Side-chain swaps in an antibody against urease subunit beta

The target is the beta subunit of urease, the enzyme that hydrolyses urea, from Nocardia farcinica. The site combines exposed strands with neighbouring loops and a little helix, offering small hydrophobic side chains alongside acidic ones.

Target sequence: MIPGEYLCADGVIEINPGRERIALDVVNTGDRPVQVGSHVHFPQANAALDFDRAAAHGCRLDIPAGTAVRFEPGLAQRVSLVPLAGTREVYGIGPNPPGKLDDPEGEQ

Starting antibody Fv: VH: QVQLVQSGAEVKKPGASVKVSCKGSGYNFAVKSIHWVRQAPGQRLEWIGEILPLIERIKYNQKFKGRVTLTVDISASTAYMELSSLRSEDTAVYYCARKVYGDDNYKLDIWGQGTLVTVSS VL: DVVMTQSPLSLPVTPGEPASISCRSSQSLLDYNGANFLNWYLQKPGQSPQLLIYGASNRASGVPDRFSGSGSGTDFTLKISRVEAEDVGVYYCMQLKQSPLTFGQGTKVEIK

Predicted complex (target, then binder):
Amino acid sequence: MIPGEYLCADGVIEINPGRERIALDVVNTGDRPVQVGSHVHFPQANAALDFDRAAAHGCRLDIPAGTAVRFEPGLAQRVSLVPLAGTREVYGIGPNPPGKLDDPEGEQ
Amino acid sequence: QVQLVQSGAEVKKPGASVKVSCKGSGYNFAVKSIHWVRQAPGQRLEWIGEILPLIERIKYNQKFKGRVTLTVDISASTAYMELSSLRSEDTAVYYCARKVYGDDNYKLDIWGQGTLVTVSS
Amino acid sequence: DVVMTQSPLSLPVTPGEPASISCRSSQSLLDYNGANFLNWYLQKPGQSPQLLIYGASNRASGVPDRFSGSGSGTDFTLKISRVEAEDVGVYYCMQLKQSPLTFGQGTKVEIK
């Protein structure tokens, strides 16, 4: 059985949402290589990468910490994704909107 | 030169199906998604769906639920849109367009010439 | 769905005068990197849409510099600094931040 085979069928994903891996196909539609590090919230990856970003919500690449995947232009590559550590809490760390984590409703 | 060339106009009866083709040339067809958009007379442009040929990843506008099928033939550099159970409200010009990434942005930069589909009794 | 609202819907202009078209989205069109996923199109009578502006403010290749785009997030503007007879047609804004891709109602620009 090929890893991710069930995940390629017409958008139906049989994934338990707990700590389970999700397999996605990624196509680099640009003309330059793209690297994505192990810590990146995968839906935030370079927009040249074409993949189901909704399915990747709350996930990162399932690769060793401090490593990266290189996506070559014009090629498809299947990746494994895992929930970010503390996914239910992680949306508040390391994002570009500074201070939002400490301020759930204060200044808006 | 990058081009998308569509099949010719069609006249159909209600309940029939239509299949519109869109042949791409001058670029790597497999890695740029093809989007389908229609425009009924006097109406705004309406997105139907998209297909990324290399992996055949498809998204549909839920408004066409179960009536639209997108396919590709990569060896022919051709995308197809089939719309079934046609109604008079499906009378429109149907466009294909490619999506490209550049300058940190996406755009539908090249459009086909359009295919008029007329649905009448 | 992201709702795109244009104004005005009809814009009669005198040749040589400026024109301005507004587009508002029901949700922000910014991505995580600060790019605005908004395009502007012109559909001349009897033709396919042609790309004018992408990323809210970048002119597409071959588009005259009298066309400019501005705005960010939810509010966007297309300006034509000096309208010419060849600029008549319907102008659409379109978002490509999320599926379904959605268009504004269109702004019909015509010579008065």

Numbering is sequential along each chain and follows no antibody scheme. Binder residues are marked heavy or light, and all others belong to the target. Every structure and outcome here is computed by comparing predicted complexes, and none is measured.

At the start, heavy V31, L52, L54 and I55 gather around target V27, and heavy R57 pairs with target D50. Heavy Y101 and Y106 meet target A47, while light Y32 rests on target P43 and Q44. Each variant is built on the best design so far, called the working design.

Q: Heavy Y106, in CDR-H3, lies against target A47 and hydrogen-bonds to its backbone. What happens to predicted binding with Y106->L?

A: It increases, and this variant becomes the working design. Leucine gives up the hydrogen bond and only grazes A47, while heavy R57 gains a bond to the backbone of target D50. A smaller side chain may let the interface settle better, though the local contacts do not explain the gain.

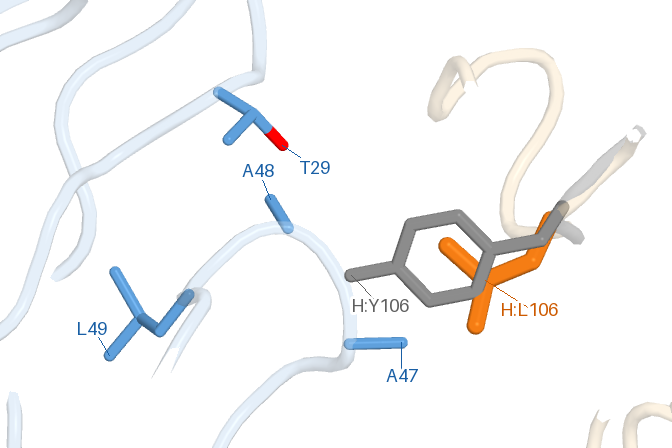
Heavy Y106->L, with the old side chain in gray, the new one in orange, and target T29, A47, A48 and L49 in blue. In every panel, a dashed line is a polar contact in that particular model; a bond that most other predictions lack is treated as absent in the text.

Q: Heavy R57, in CDR-H2, forms a salt bridge with target D50 and hydrogen-bonds to the backbones of D25 and D50. Is R57->Y likely to make the binder stickier?

A: No, it is predicted to be far less sticky, and the swap is dropped. The complex cannot be modelled reliably, so its contacts are unknown. Tyrosine probably cannot replace a positive charge beside these aspartates.

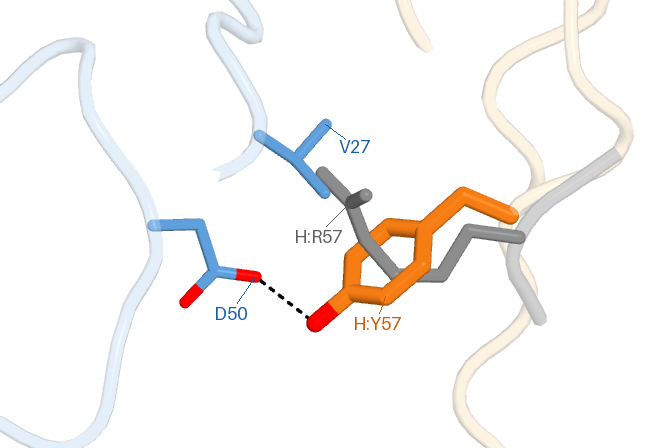
Heavy R57->Y near target V27 and D50, with the old binder laid onto the new pose.

Q: Heavy V31, in CDR-H1, rests on target G74. Is V31->E predicted to improve on the working design?

A: No, it is a step backward, so valine stays. Glutamate still touches G74, and heavy K32 gains a salt bridge to target D31, but heavy L54 leaves target A76. A charge may be costly at the edge of this hydrophobic patch.

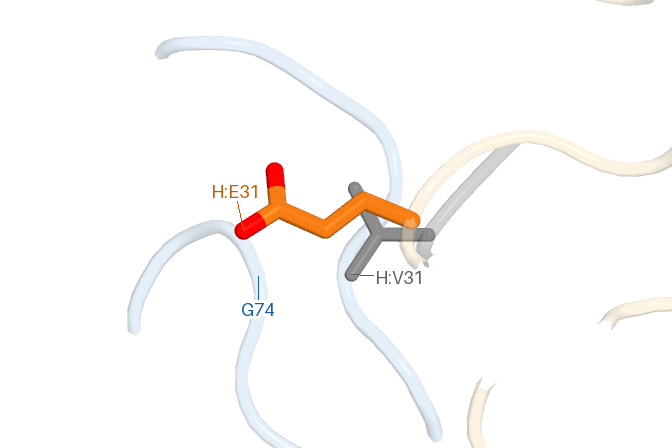
Heavy V31->E beside target G74, with the old binder overlaid on the new pose.

Q: Heavy L54, in CDR-H2, contacts target V27 and A76. Would L54->I be a step backward?

A: No, the prediction is more like standing still, and leucine is retained. Isoleucine keeps V27 but loses A76, while heavy K59 reaches target E107 and Q108. An equally large hydrophobic side chain appears to serve about as well.

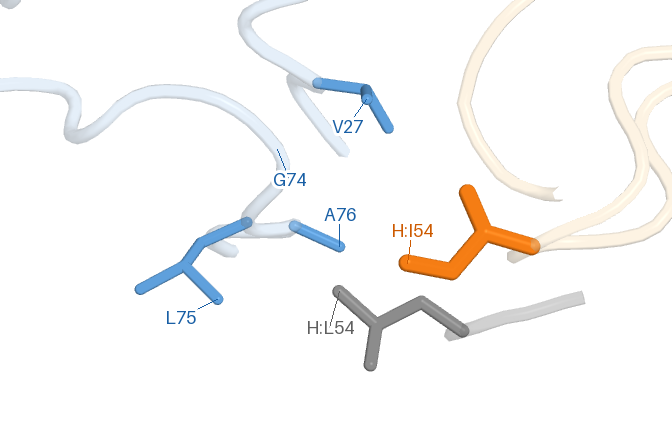
Heavy L54->I with target V27, G74, L75 and A76.

Q: Suppose heavy S33->K, I55->M and R57->Y come together with light L30->Q. Heavy I55 touches target V27, heavy R57 holds target D25 and D50, and the other two have no steady contact. What happens to predicted binding?

A: It falls sharply, and none of the swaps is kept. In a shifted pose, heavy K33 pairs with D50, heavy M55 touches D25 and V27, and heavy Y57 bonds to the D25 backbone and lies against F51 and D52. Heavy L54 loses V27 and A76. A salt bridge from elsewhere apparently does not rescue the loss of arginine, although the other swaps may share the blame.

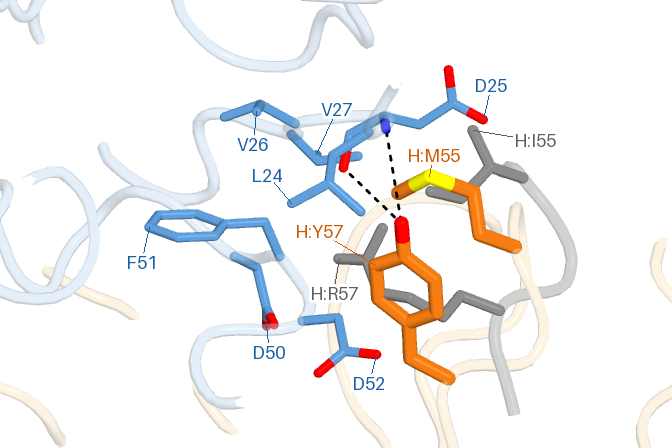
Heavy R57->Y and I55->M with target L24, D25, V26, V27, D50, F51 and D52.

Q: Heavy L52 touches target V27 and D50, and heavy R57 holds D25 and D50. Light F37 grazes target A47, while light K97 has no steady partner. Are heavy L52->I and R57->S, with light F37->Y and K97->Y, likely to make the binder stickier?

A: No, it is predicted to be much less sticky, and the working design stands. The pose moves, heavy I52 keeps only D50, and heavy S57 just brushes D52. Light Y37 settles on A47, and light Y97 stays free. Losing the arginine is again a plausible cause, though it is not isolated here.

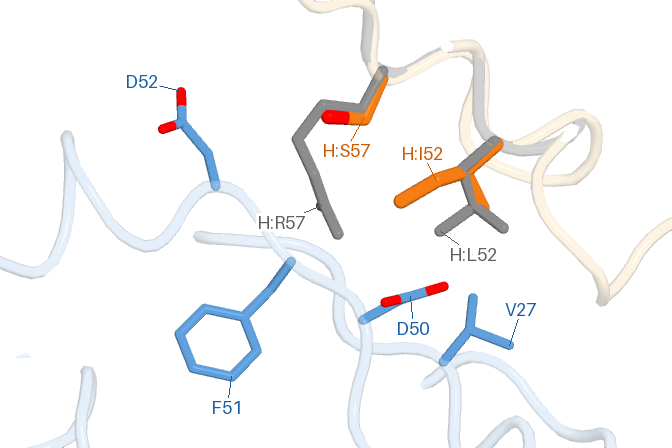
Heavy R57->S and L52->I near target V27, D50, F51 and D52, with the old binder laid onto the new pose.

Q: Heavy G102, in CDR-H3, makes no lasting contact with the target. Is G102->E predicted to be an improvement?

A: Yes, and it is carried forward. Glutamate makes no lasting contact either, so the contacts offer no explanation. Replacing a flexible glycine might steady the loop.

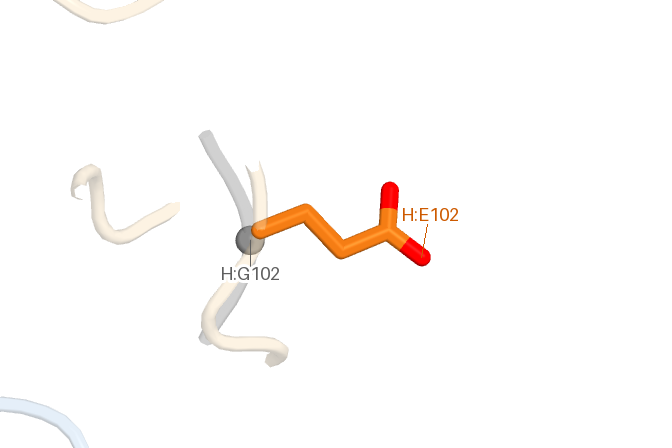
Heavy G102->E, with no target residue close enough to draw.

Q: Heavy E56 and K99 have no steady partners, light D31 grazes target A47, and light K97 brushes target Q108. Would heavy E56->D and K99->R, with light D31->Y and K97->V, be a step backward?

A: No, the prediction is a slight step forward, and all four enter the working design. The pose shifts, and heavy R99, in CDR-H3, forms a salt bridge with target D50. Light Y31, in CDR-L1, lies against A47 and hydrogen-bonds to R53 and the A45 backbone. Heavy D56 and light V97 make no steady contact. Either newly engaged side chain could help, but this variant cannot apportion the credit.

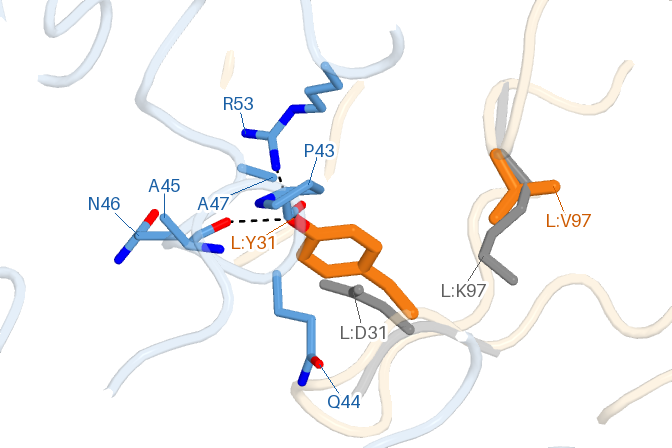
Light D31->Y and K97->V with target P43, Q44, A45, N46, A47 and R53, the old binder overlaid on the new pose.

Q: Heavy K32, in CDR-H1, hydrogen-bonds to the backbone of target T29. What happens to predicted binding with K32->L?

A: It decreases, so lysine stays. Leucine touches T29, but its side chain cannot donate a hydrogen bond, and heavy V31 slips off target V27. This spot seems to favor a polar bond over simple packing.

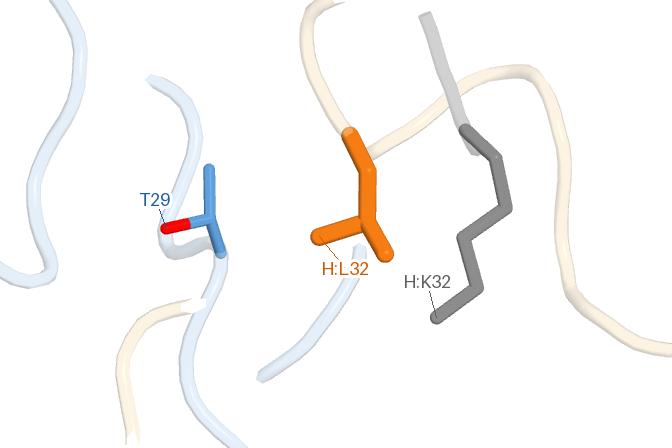
Heavy K32->L beside target T29.

Q: Heavy L54 still lies against target V27 and A76. Is L54->V likely to make the binder stickier?

A: No, it is predicted to be less sticky, and the swap is dropped. Valine keeps only V27, the pose changes, and heavy V31 loses its own contact with V27. Isoleucine also lost A76 with no clear penalty, so valine's smaller bulk is the likelier cause.

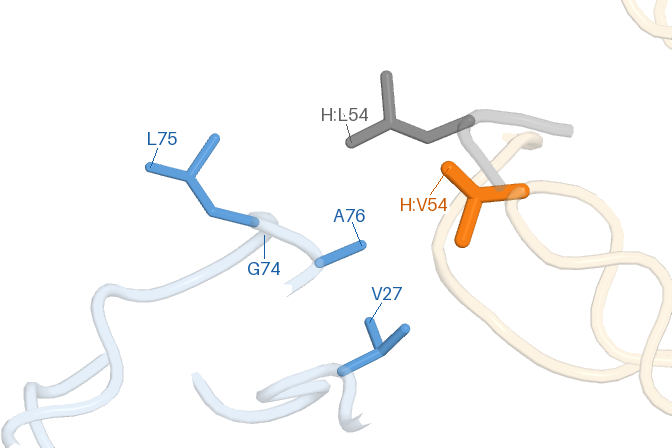
Heavy L54->V with target V27, G74, L75 and A76.

Q: Light Y31 engages target A45, A47 and R53. Is the reversal Y31->D predicted to improve on the working design?

A: No, it is a step backward, and tyrosine remains. Aspartate only skims A47 in a shifted pose. This single swap shows that the tyrosine contributes to the prediction, probably because its ring and hydroxyl provide both packing and hydrogen bonds.

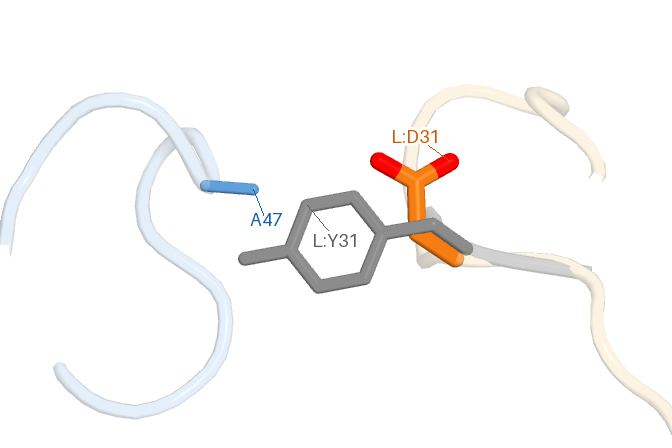
Light Y31->D beside target A47, with the old binder laid onto the new pose.

Q: Heavy D56 has no steady partner, heavy R99 pairs with target D50, light Y31 engages A45, A47 and R53, and light F37 now rests on A47. Would heavy D56->G and R99->K, with light Y31->L and F37->T, be a step backward?

A: Yes, predicted binding worsens greatly, and the variant is set aside. With the pose altered, heavy K99 scarcely reaches D50, light L31 only grazes A47, and heavy G56 and light T37 have no steady contact. Heavy L106 also loses its packing against A47. Uncovering that alanine may explain much of the drop, but no single swap can be blamed.

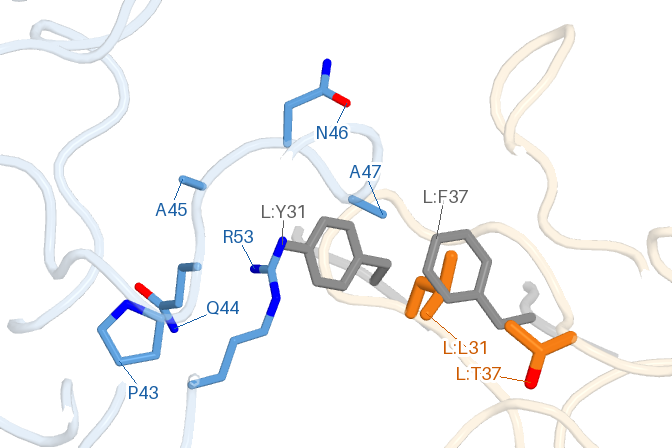
Light Y31->L and F37->T with target P43, Q44, A45, N46, A47 and R53.

Q: Suppose light Y31->L is made alone, replacing the tyrosine that meets target A45, A47 and R53. What happens to predicted binding?

A: It decreases, and the working design is unchanged. The pose shifts, and leucine instead touches E105 and G106 near the target's C-terminus. Hydrophobicity alone apparently cannot replace tyrosine's reach and hydrogen bonding.

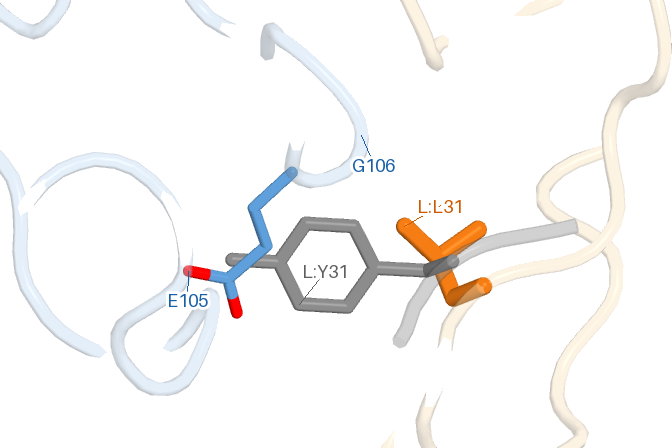
Light Y31->L near target E105 and G106, with the old binder overlaid on the new pose.

Q: Heavy K32 bonds to target T29, and heavy I55 touches D25 and V27. Heavy Y101 bonds to target N46 and covers A47 and A48, while light F37 also meets A47. Are heavy K32->W, I55->N and Y101->L, with light F37->I, likely to make the binder stickier?

A: No, it is predicted to be far less sticky, and all four are dropped. No dependable pose emerges from which to read new contacts. Disturbing both the strand and loop contacts is probably too much, though each swap's share is unknown.

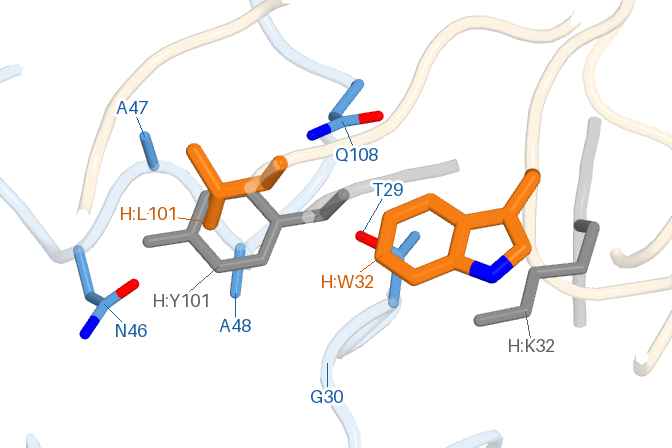
Heavy Y101->L and K32->W with target T29, G30, N46, A47, A48 and Q108.

Q: Heavy N28 has no steady partner, heavy L52 touches target V27 and D50, heavy R99 pairs with D50, and light Y31 engages A45, A47 and R53. Is combining heavy N28->D, L52->I and R99->K with light Y31->L predicted to be an improvement?

A: No, it is a step backward and is not kept. Heavy D28 stays free, heavy I52 retains both partners, and heavy K99 only brushes D50. Light L31 meets target K100 instead of tyrosine's partners. Since light Y31->L hurts by itself, it could account for this result.

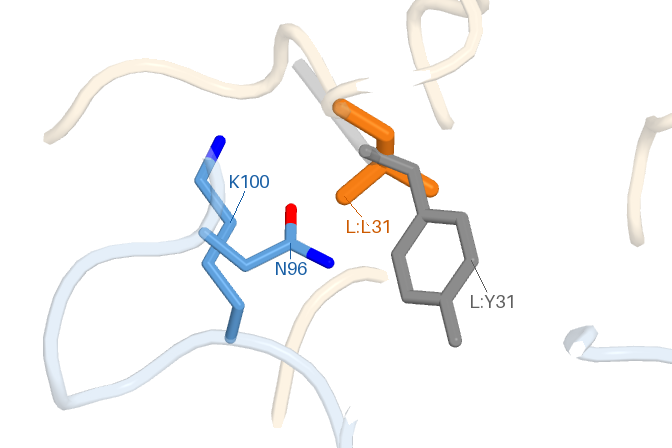
Light Y31->L near target N96 and K100, with the old binder laid onto the new pose.

Q: Heavy R99 forms a salt bridge with target D50. Would R99->K alone be a step backward?

A: No, predicted binding stays about level, and arginine is retained. Lysine hardly reaches D50, while in a shifted pose heavy R57 gains contact with target D52 and heavy K59 pairs with target D103. The lost salt bridge seems dispensable, or the new contacts make up for it.

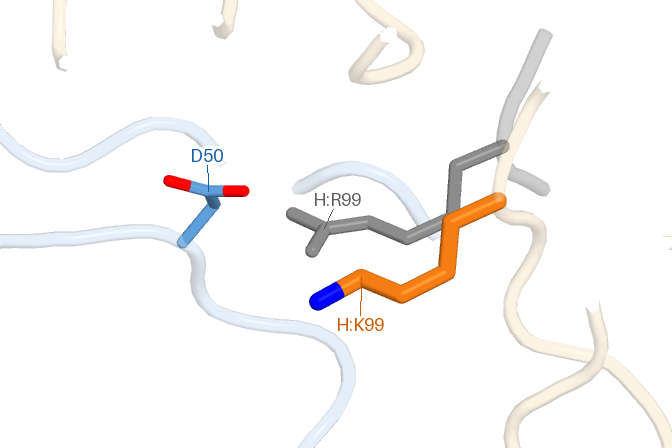
Heavy R99->K beside target D50.

The best design overall carries heavy E56->D, K99->R, G102->E and Y106->L, with light D31->Y and K97->V. It is predicted to bind far better than the start, and its interface is modelled with confidence.

Final sequence: VH: QVQLVQSGAEVKKPGASVKVSCKGSGYNFAVKSIHWVRQAPGQRLEWIGEILPLIDRIKYNQKFKGRVTLTVDISASTAYMELSSLRSEDTAVYYCARRVYEDDNLKLDIWGQGTLVTVSS VL: DVVMTQSPLSLPVTPGEPASISCRSSQSLLYYNGANFLNWYLQKPGQSPQLLIYGASNRASGVPDRFSGSGSGTDFTLKISRVEAEDVGVYYCMQLVQSPLTFGQGTKVEIK

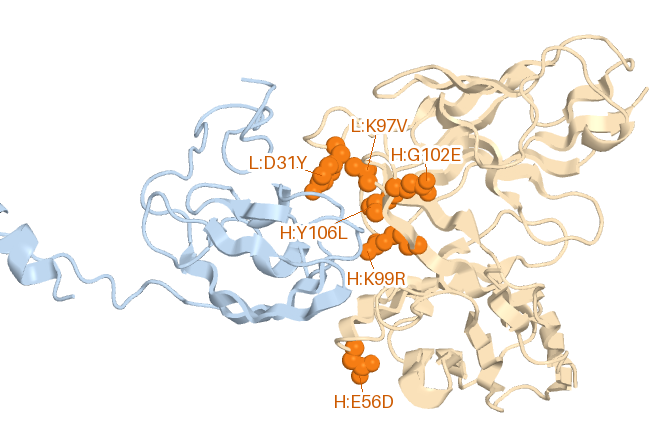
The final complex, with the target in pale blue, the binder in pale orange, and side chains that differ from the start as orange spheres.

The predictions favor a binder that holds three neighbouring parts of this target. At target D50, they favor arginine at heavy 57, since every variant lacking it fares far worse, whereas heavy 99 accepts arginine or lysine. Around target V27, they favor the hydrophobic cluster of heavy V31, L52, L54 and I55, with leucine or isoleucine at heavy 54. Around target A47, they favor tyrosine at light 31, which also reaches A45 and R53. Heavy Y101 and light F37 probably help there, though they are changed only in combination with other swaps.

Elsewhere, the predictions prefer lysine at heavy 32 for the target T29 backbone and, for less clear reasons, leucine at heavy 106 and glutamate at heavy 102. They argue against glutamate at heavy 31, leucine at heavy 32, valine at heavy 54, aspartate or leucine at light 31, and giving up heavy R57.